# Shaping a nanobody against a Ruegeria autoinducer binding domain

An aspartate stands out on this surface of the autoinducer binding domain-containing protein from Ruegeria: it takes hydrogen bonds from the backbone of four consecutive residues in the starting nanobody. All structures and binding outcomes here are computational estimates, and none has been measured.

Target sequence: MNALSLFTLDLLEQLSLRHDDQERWEFTLDRLAEIGFNALNMLCFTPDTGTIHWVRSSMSKGWLNRYDSEGYAEADPMLAQVQNGKESLYVQAASLNPADGHSDKALGLNYDLEKAGYIHLYSLVVHCPNNEAKLVVLSSN

Starting nanobody: EVQLVESGGGVVQPGGSLRLSCVASRIGLFIPRMAWYRQTPGNQRDWLATIGLFGGTKYADSVKGRFTVSRDNAKNTVYLQMNSLRPEDTALYYCRDETHGYWGQGTLVTVSS

Numbering runs sequentially along each chain and follows no antibody scheme. The aspartate, Asp68, holds binder residues 53 to 56 in CDR2. In CDR1, Phe30 and Pro32 rest on target Ile52 and Ala73 respectively, and Arg33 forms a salt bridge with target Glu74.

## 1. Positions 29 and 32

The first step changes binder leucine 29 to proline and proline 32 to phenylalanine. Leu29 has no steady contact, while Pro32 touches target Ala73. Carrying both replacements, the binder is predicted to bind far better, and both are kept.

Phe32 spans target Ile52, Ala73, Leu79 and Gln83, and binder Phe30 gains target Thr51, Val82 and Gln83. Pro29 only grazes the surface. Fuller coverage of a largely hydrophobic patch probably helps, although the two contributions cannot be separated.

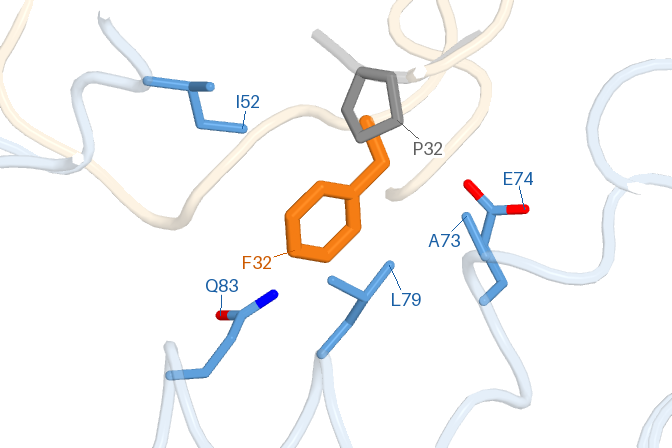
Proline 32 to phenylalanine near target Ile52, Ala73, Leu79 and Gln83, with the old side chain gray, the new orange and the target blue. Each close-up shows one of several predicted models, with close polar atoms joined by dashes; the text follows the consensus of the predictions, so the two can differ.

## 2. Position 54

Binder phenylalanine 54, which lies against target Val55, Ser57, Leu64, Tyr67 and Asp68, changes to arginine. With arginine installed, the binder is expected to prove far inferior to the best design so far.

Arg54 hydrogen bonds to target Asn41 but retains only Val55 and Leu64 as packing partners, and binder Leu53 and Gly55 lose their bonds to Asp68. A charged chain seems a poor substitute for the ring in this mostly nonpolar setting.

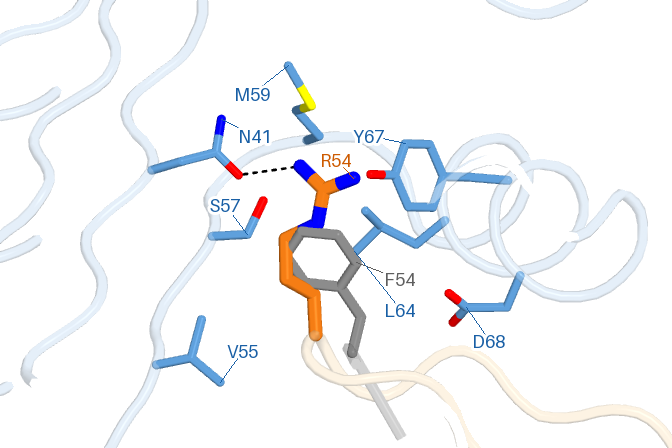
Phenylalanine 54 to arginine, with target Asn41, Val55, Leu64 and Tyr67.

## 3. Positions 53 and 55

This step changes binder leucine 53 to arginine and glycine 55 to tyrosine. Both backbones bond to target Asp68, and the leucine also contacts target Leu43 and Leu79. The pair likely disfavors complex formation strongly.

The backbone bonds survive, but Arg53 lacks the leucine's packing and Tyr55 adds none. Lost hydrophobic contact is one plausible cause, and lost glycine flexibility another.

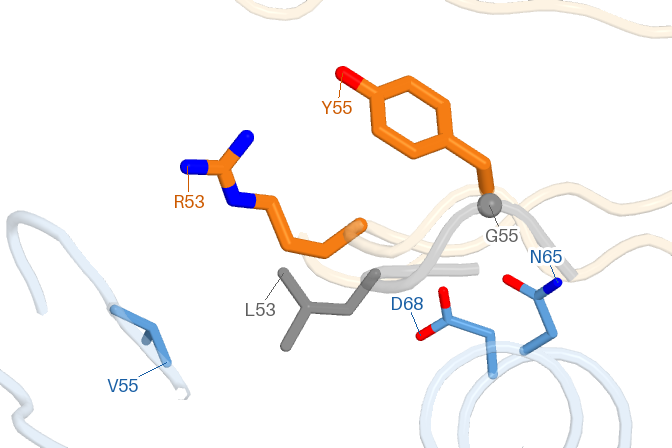
Leucine 53 to arginine and glycine 55 to tyrosine near target Val55, Asn65 and Asp68, with the old binder laid onto the new pose.

## 4. Positions 33 and 52

Binder arginine 33 changes to valine and glycine 52 to lysine. Arg33 touches target Gly71 and pairs with Glu74, close to the like charge of Lys105; Gly52 grazes target Asp68. Carrying these replacements, the binder is predicted to bind far worse.

No reliable pose emerges. Valine cannot form the salt bridge, but the added bulk of lysine may also matter.

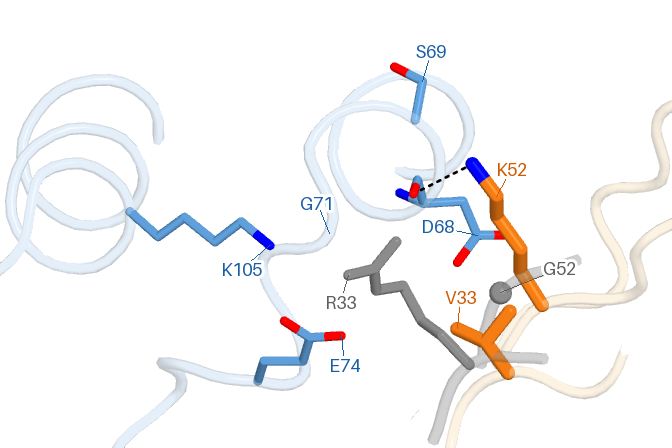
Arginine 33 to valine and glycine 52 to lysine, with target Asp68, Glu74 and Lys105.

## 5. Positions 31 and 33

Binder isoleucine 31, which brushes target Ile52, changes to phenylalanine, and the salt-bridging arginine 33 to histidine. With both installed, the binder is expected to prove inferior.

Phe31 remains peripheral. His33 hydrogen bonds to target Glu74 without a salt bridge, and binder Thr99 loses its own bond to that glutamate. Charge pairing may be worth more here than a neutral hydrogen bond.

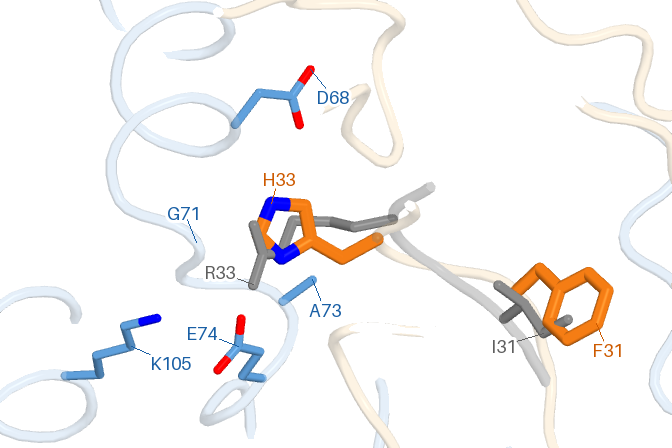
Arginine 33 to histidine and isoleucine 31 to phenylalanine, with target Gly71, Ala73 and Glu74.

## 6. Position 52

Binder glycine 52, in faint contact with target Asp68, changes to arginine. This replacement likely disfavors complex formation by a wide margin.

Arg52 lies against Asp68 and bonds to its backbone, yet binder Phe30 loses target Thr51 and binder Arg33 loses target Gly71. Accommodating a large side chain here may shift the rest of the interface.

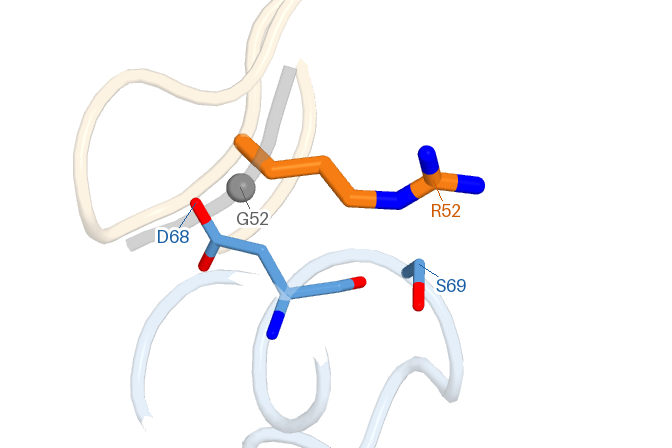
Glycine 52 to arginine beside target Asp68 and Ser69.

## 7. Positions 32 and 54

This step changes binder phenylalanine 32 to asparagine and phenylalanine 54 to leucine. The rings cover the target patches around Leu79 and Tyr67 respectively. Carrying both replacements, the binder is predicted to bind far worse.

The complex cannot be modelled with confidence. Losing nonpolar surface at two sites is a reasonable explanation, though the share of each is unknown.

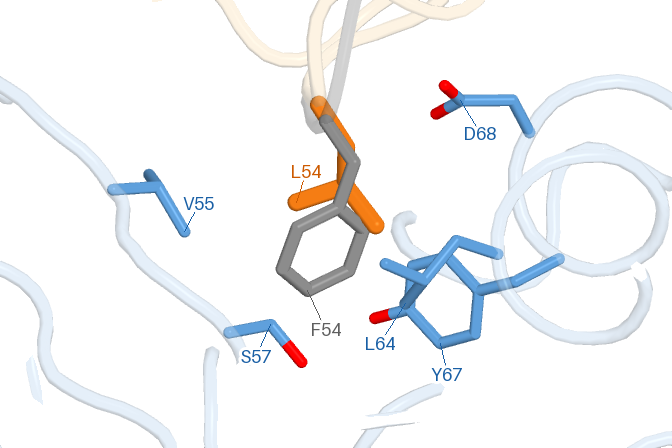
Phenylalanine 54 to leucine, with target Val55, Leu64 and Tyr67.

## 8. Positions 28 and 32

Binder glycine 28, which skims target Thr49 and Gly50, changes to arginine, and phenylalanine 32, on the patch around target Leu79, returns to proline. With these installed, the binder is expected to prove far inferior.

Arg28 scarcely meets the target, Pro32 reaches only Ala73, and Phe30 loses target Thr51 and Val82. Since Pro29 is still present, this suggests that Phe32 matters in the first step, though Arg28 may carry its own cost.

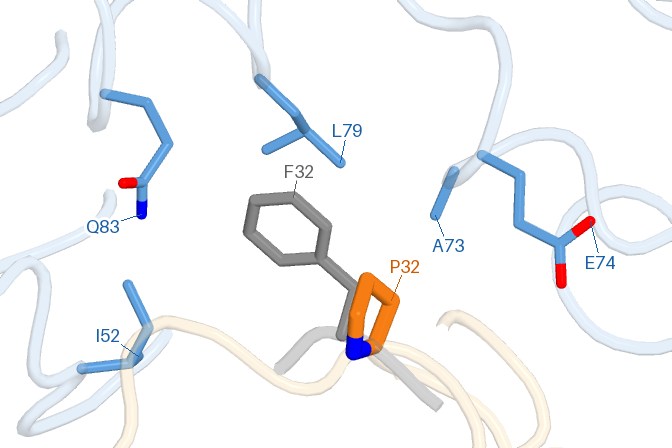
Phenylalanine 32 to proline, with target Ile52, Ala73, Leu79 and Gln83.

## 9. Position 99

In CDR3, threonine 99, which touches and hydrogen bonds to target Glu74, changes to tyrosine. The replacement likely disfavors complex formation.

Tyr99 still touches Glu74 but makes no hydrogen bond, and binder Arg33 loses its packing there. The longer side chain probably carries its hydroxyl out of position.

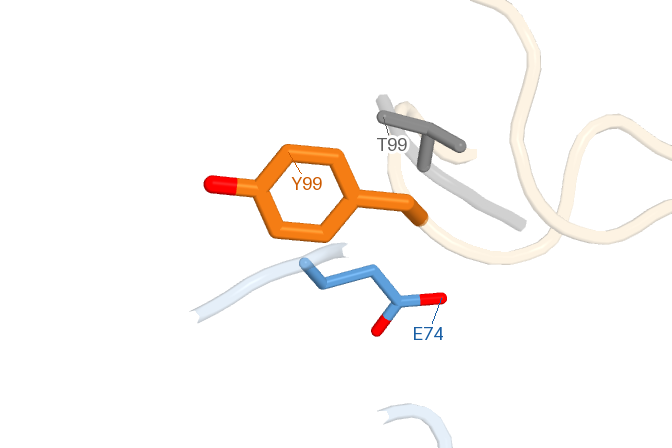
Threonine 99 to tyrosine beside target Glu74.

## 10. Position 54

Binder phenylalanine 54, seated among target Val55, Leu64 and Tyr67, changes to glutamate. Carrying glutamate, the binder is predicted to bind far worse than the best design so far.

No dependable pose results. A carboxylate would plausibly be costly to bury here and be repelled by target Asp68. As both charges fare poorly, the site appears to prefer a nonpolar group.

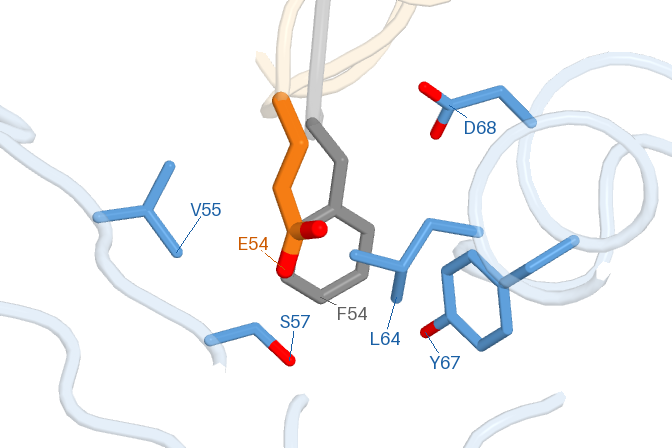
Phenylalanine 54 to glutamate near target Val55, Leu64, Tyr67 and Asp68, with the variant laid onto the earlier design's pose.

## 11. Position 99

Binder threonine 99, the hydrogen bond partner of target Glu74, changes to lysine. With lysine installed, the binder is expected to prove inferior.

Lys99 bonds to the glutamate's backbone and forms no salt bridge, while binder Phe30 loses target Thr51. As with tyrosine, the longer chain seems unable to reproduce threonine's geometry.

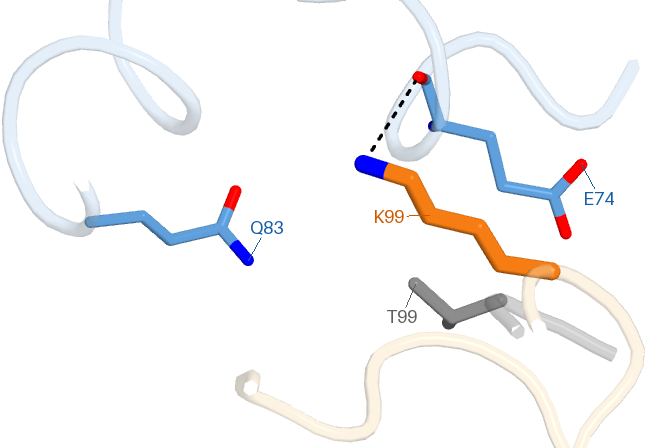
Threonine 99 to lysine, with target Glu74 and Gln83.

## 12. Positions 27 and 53

This step changes binder isoleucine 27 to glycine and leucine 53 to glutamate. The former grazes target Asp48 and Thr49; the latter rests on target Leu43 and Leu79. Together the replacements likely disfavor complex formation strongly.

Without a trustworthy pose, the cause is uncertain. Glutamate would bring charge to a hydrophobic spot near target Asp68, and glycine may loosen CDR1.

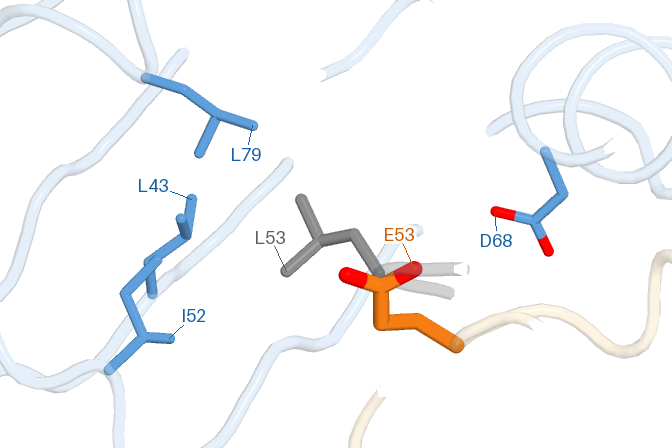
Leucine 53 to glutamate, with target Leu43, Asp68 and Leu79.

## 13. Positions 33 and 58

Binder arginine 33, paired with target Glu74, changes to tryptophan, and lysine 58, which brushes target Ser69, to tyrosine. Carrying both, the binder is predicted to bind far worse.

The binder cannot be placed reliably. Loss of the salt bridge would fit all three replacements of Arg33, although each comes with a second change.

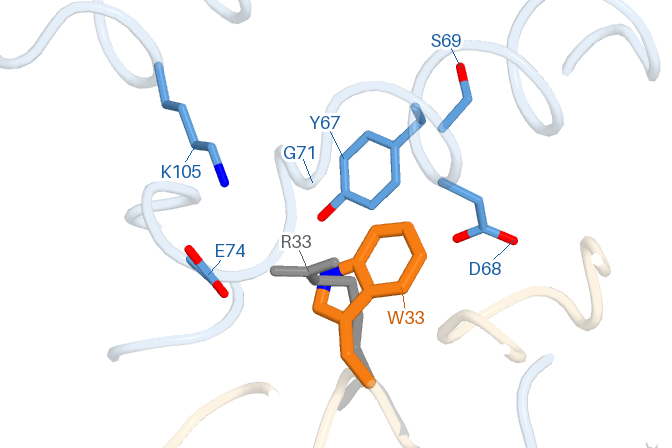
Arginine 33 to tryptophan, with target Gly71, Glu74 and Lys105.

## 14. Positions 30 and 32

Binder phenylalanines 30 and 32 both change to leucine. Phe30 covers target Phe45, Gly50, Thr51 and Val82, Phe32 covers Ala73 and Leu79, and they share Ile52 and Gln83. The pair likely disfavors complex formation.

Leu30 gives up target Thr51 and Gln83, and Leu32 gives up Ile52 and Gln83. Leucine preserves hydrophobicity but apparently lacks the reach of the rings.

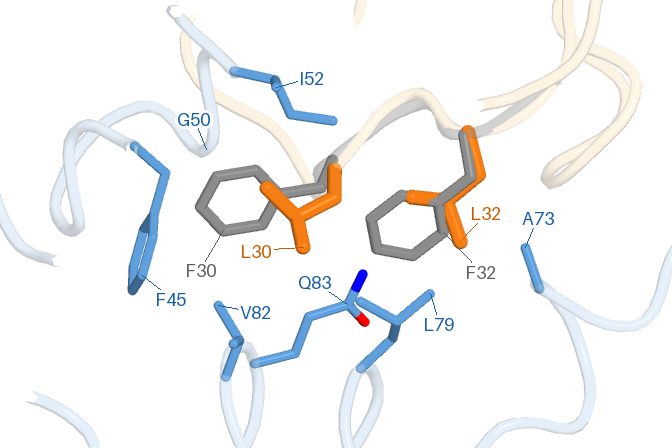
Phenylalanines 30 and 32 to leucine, with target Phe45, Ile52, Leu79 and Gln83.

## 15. Position 100

In CDR3, histidine 100, which lightly touches target Gln83, changes to asparagine. With asparagine installed, the binder is expected to prove superior, and it becomes the best design so far.

Asn100 has no steady target contact, so its own interactions do not explain the gain. A new bond between the backbones of binder Gly28 and target Thr49 suggests an indirect effect.

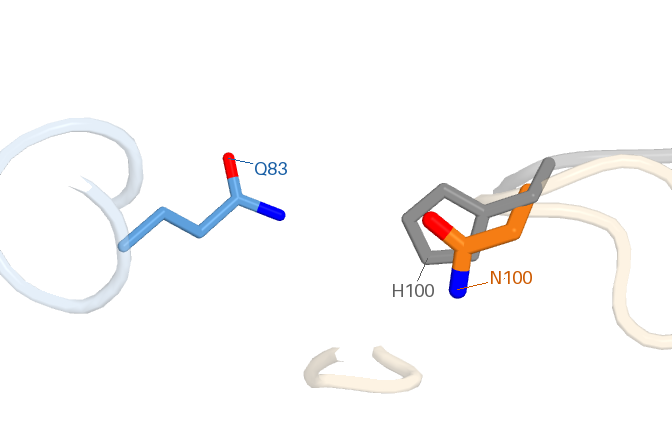
Histidine 100 to asparagine, with target Gln83.

## 16. Positions 30 and 32

This step changes binder phenylalanine 30 to isoleucine and phenylalanine 32 to tryptophan, on the patch around target Ile52 and Gln83. Carrying both, the binder is predicted to bind worse than the best design so far.

Ile30 loses target Phe45, Thr51 and Ile52, Trp32 trades Gln83 for Glu74, and binder Gly28 loses its backbone bond. A larger ring at one position seemingly cannot offset a smaller side chain at the other.

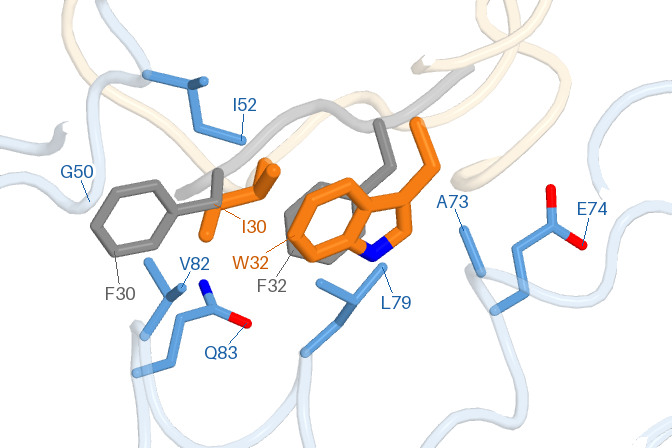
Phenylalanine 30 to isoleucine and phenylalanine 32 to tryptophan, with target Ile52, Glu74, Val82 and Gln83.

## 17. Position 52

Binder glycine 52, at the edge of target Asp68, changes to histidine. The replacement likely disfavors complex formation.

Like arginine, His52 contacts Asp68 and bonds to its backbone, while CDR1 loses packing against target Thr49, Thr51 and Gln83. Local gains again appear to come at the expense of fit elsewhere.

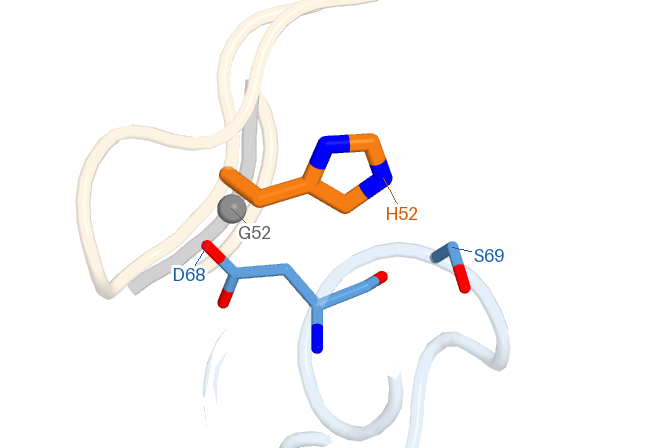
Glycine 52 to histidine beside target Asp68 and Ser69.

## The resulting design and the target's preferences

The best design overall changes leucine 29 to proline, proline 32 to phenylalanine and histidine 100 to asparagine. Its interface is confidently modelled, and it is predicted to bind far better than the starting nanobody.

Final sequence: EVQLVESGGGVVQPGGSLRLSCVASRIGPFIFRMAWYRQTPGNQRDWLATIGLFGGTKYADSVKGRFTVSRDNAKNTVYLQMNSLRPEDTALYYCRDETNGYWGQGTLVTVSS

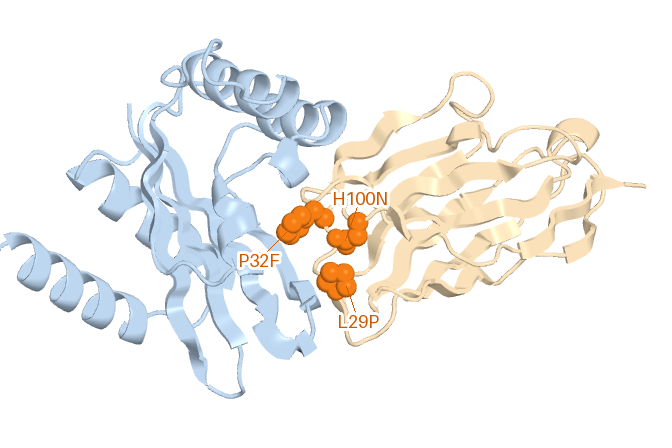
The final complex, with the target pale blue, the binder pale orange and side chains that differ from the start as orange spheres.

The predictions favor phenylalanines at binder positions 30 and 32, spread across target Ile52, Leu79, Val82 and Gln83. In CDR2 they favor nonpolar Leu53 and aromatic Phe54, with the backbone of residues 53 to 56 bonded to target Asp68. Target Glu74 appears best served by a salt bridge from Arg33 and a hydrogen bond from the short, polar Thr99.

They disfavor charge at binder position 54, bulk in place of Gly52 and long side chains at 99. Paired replacements also argue, less directly, against charge at 53, smaller residues at 30 and 32, and removal of Arg33.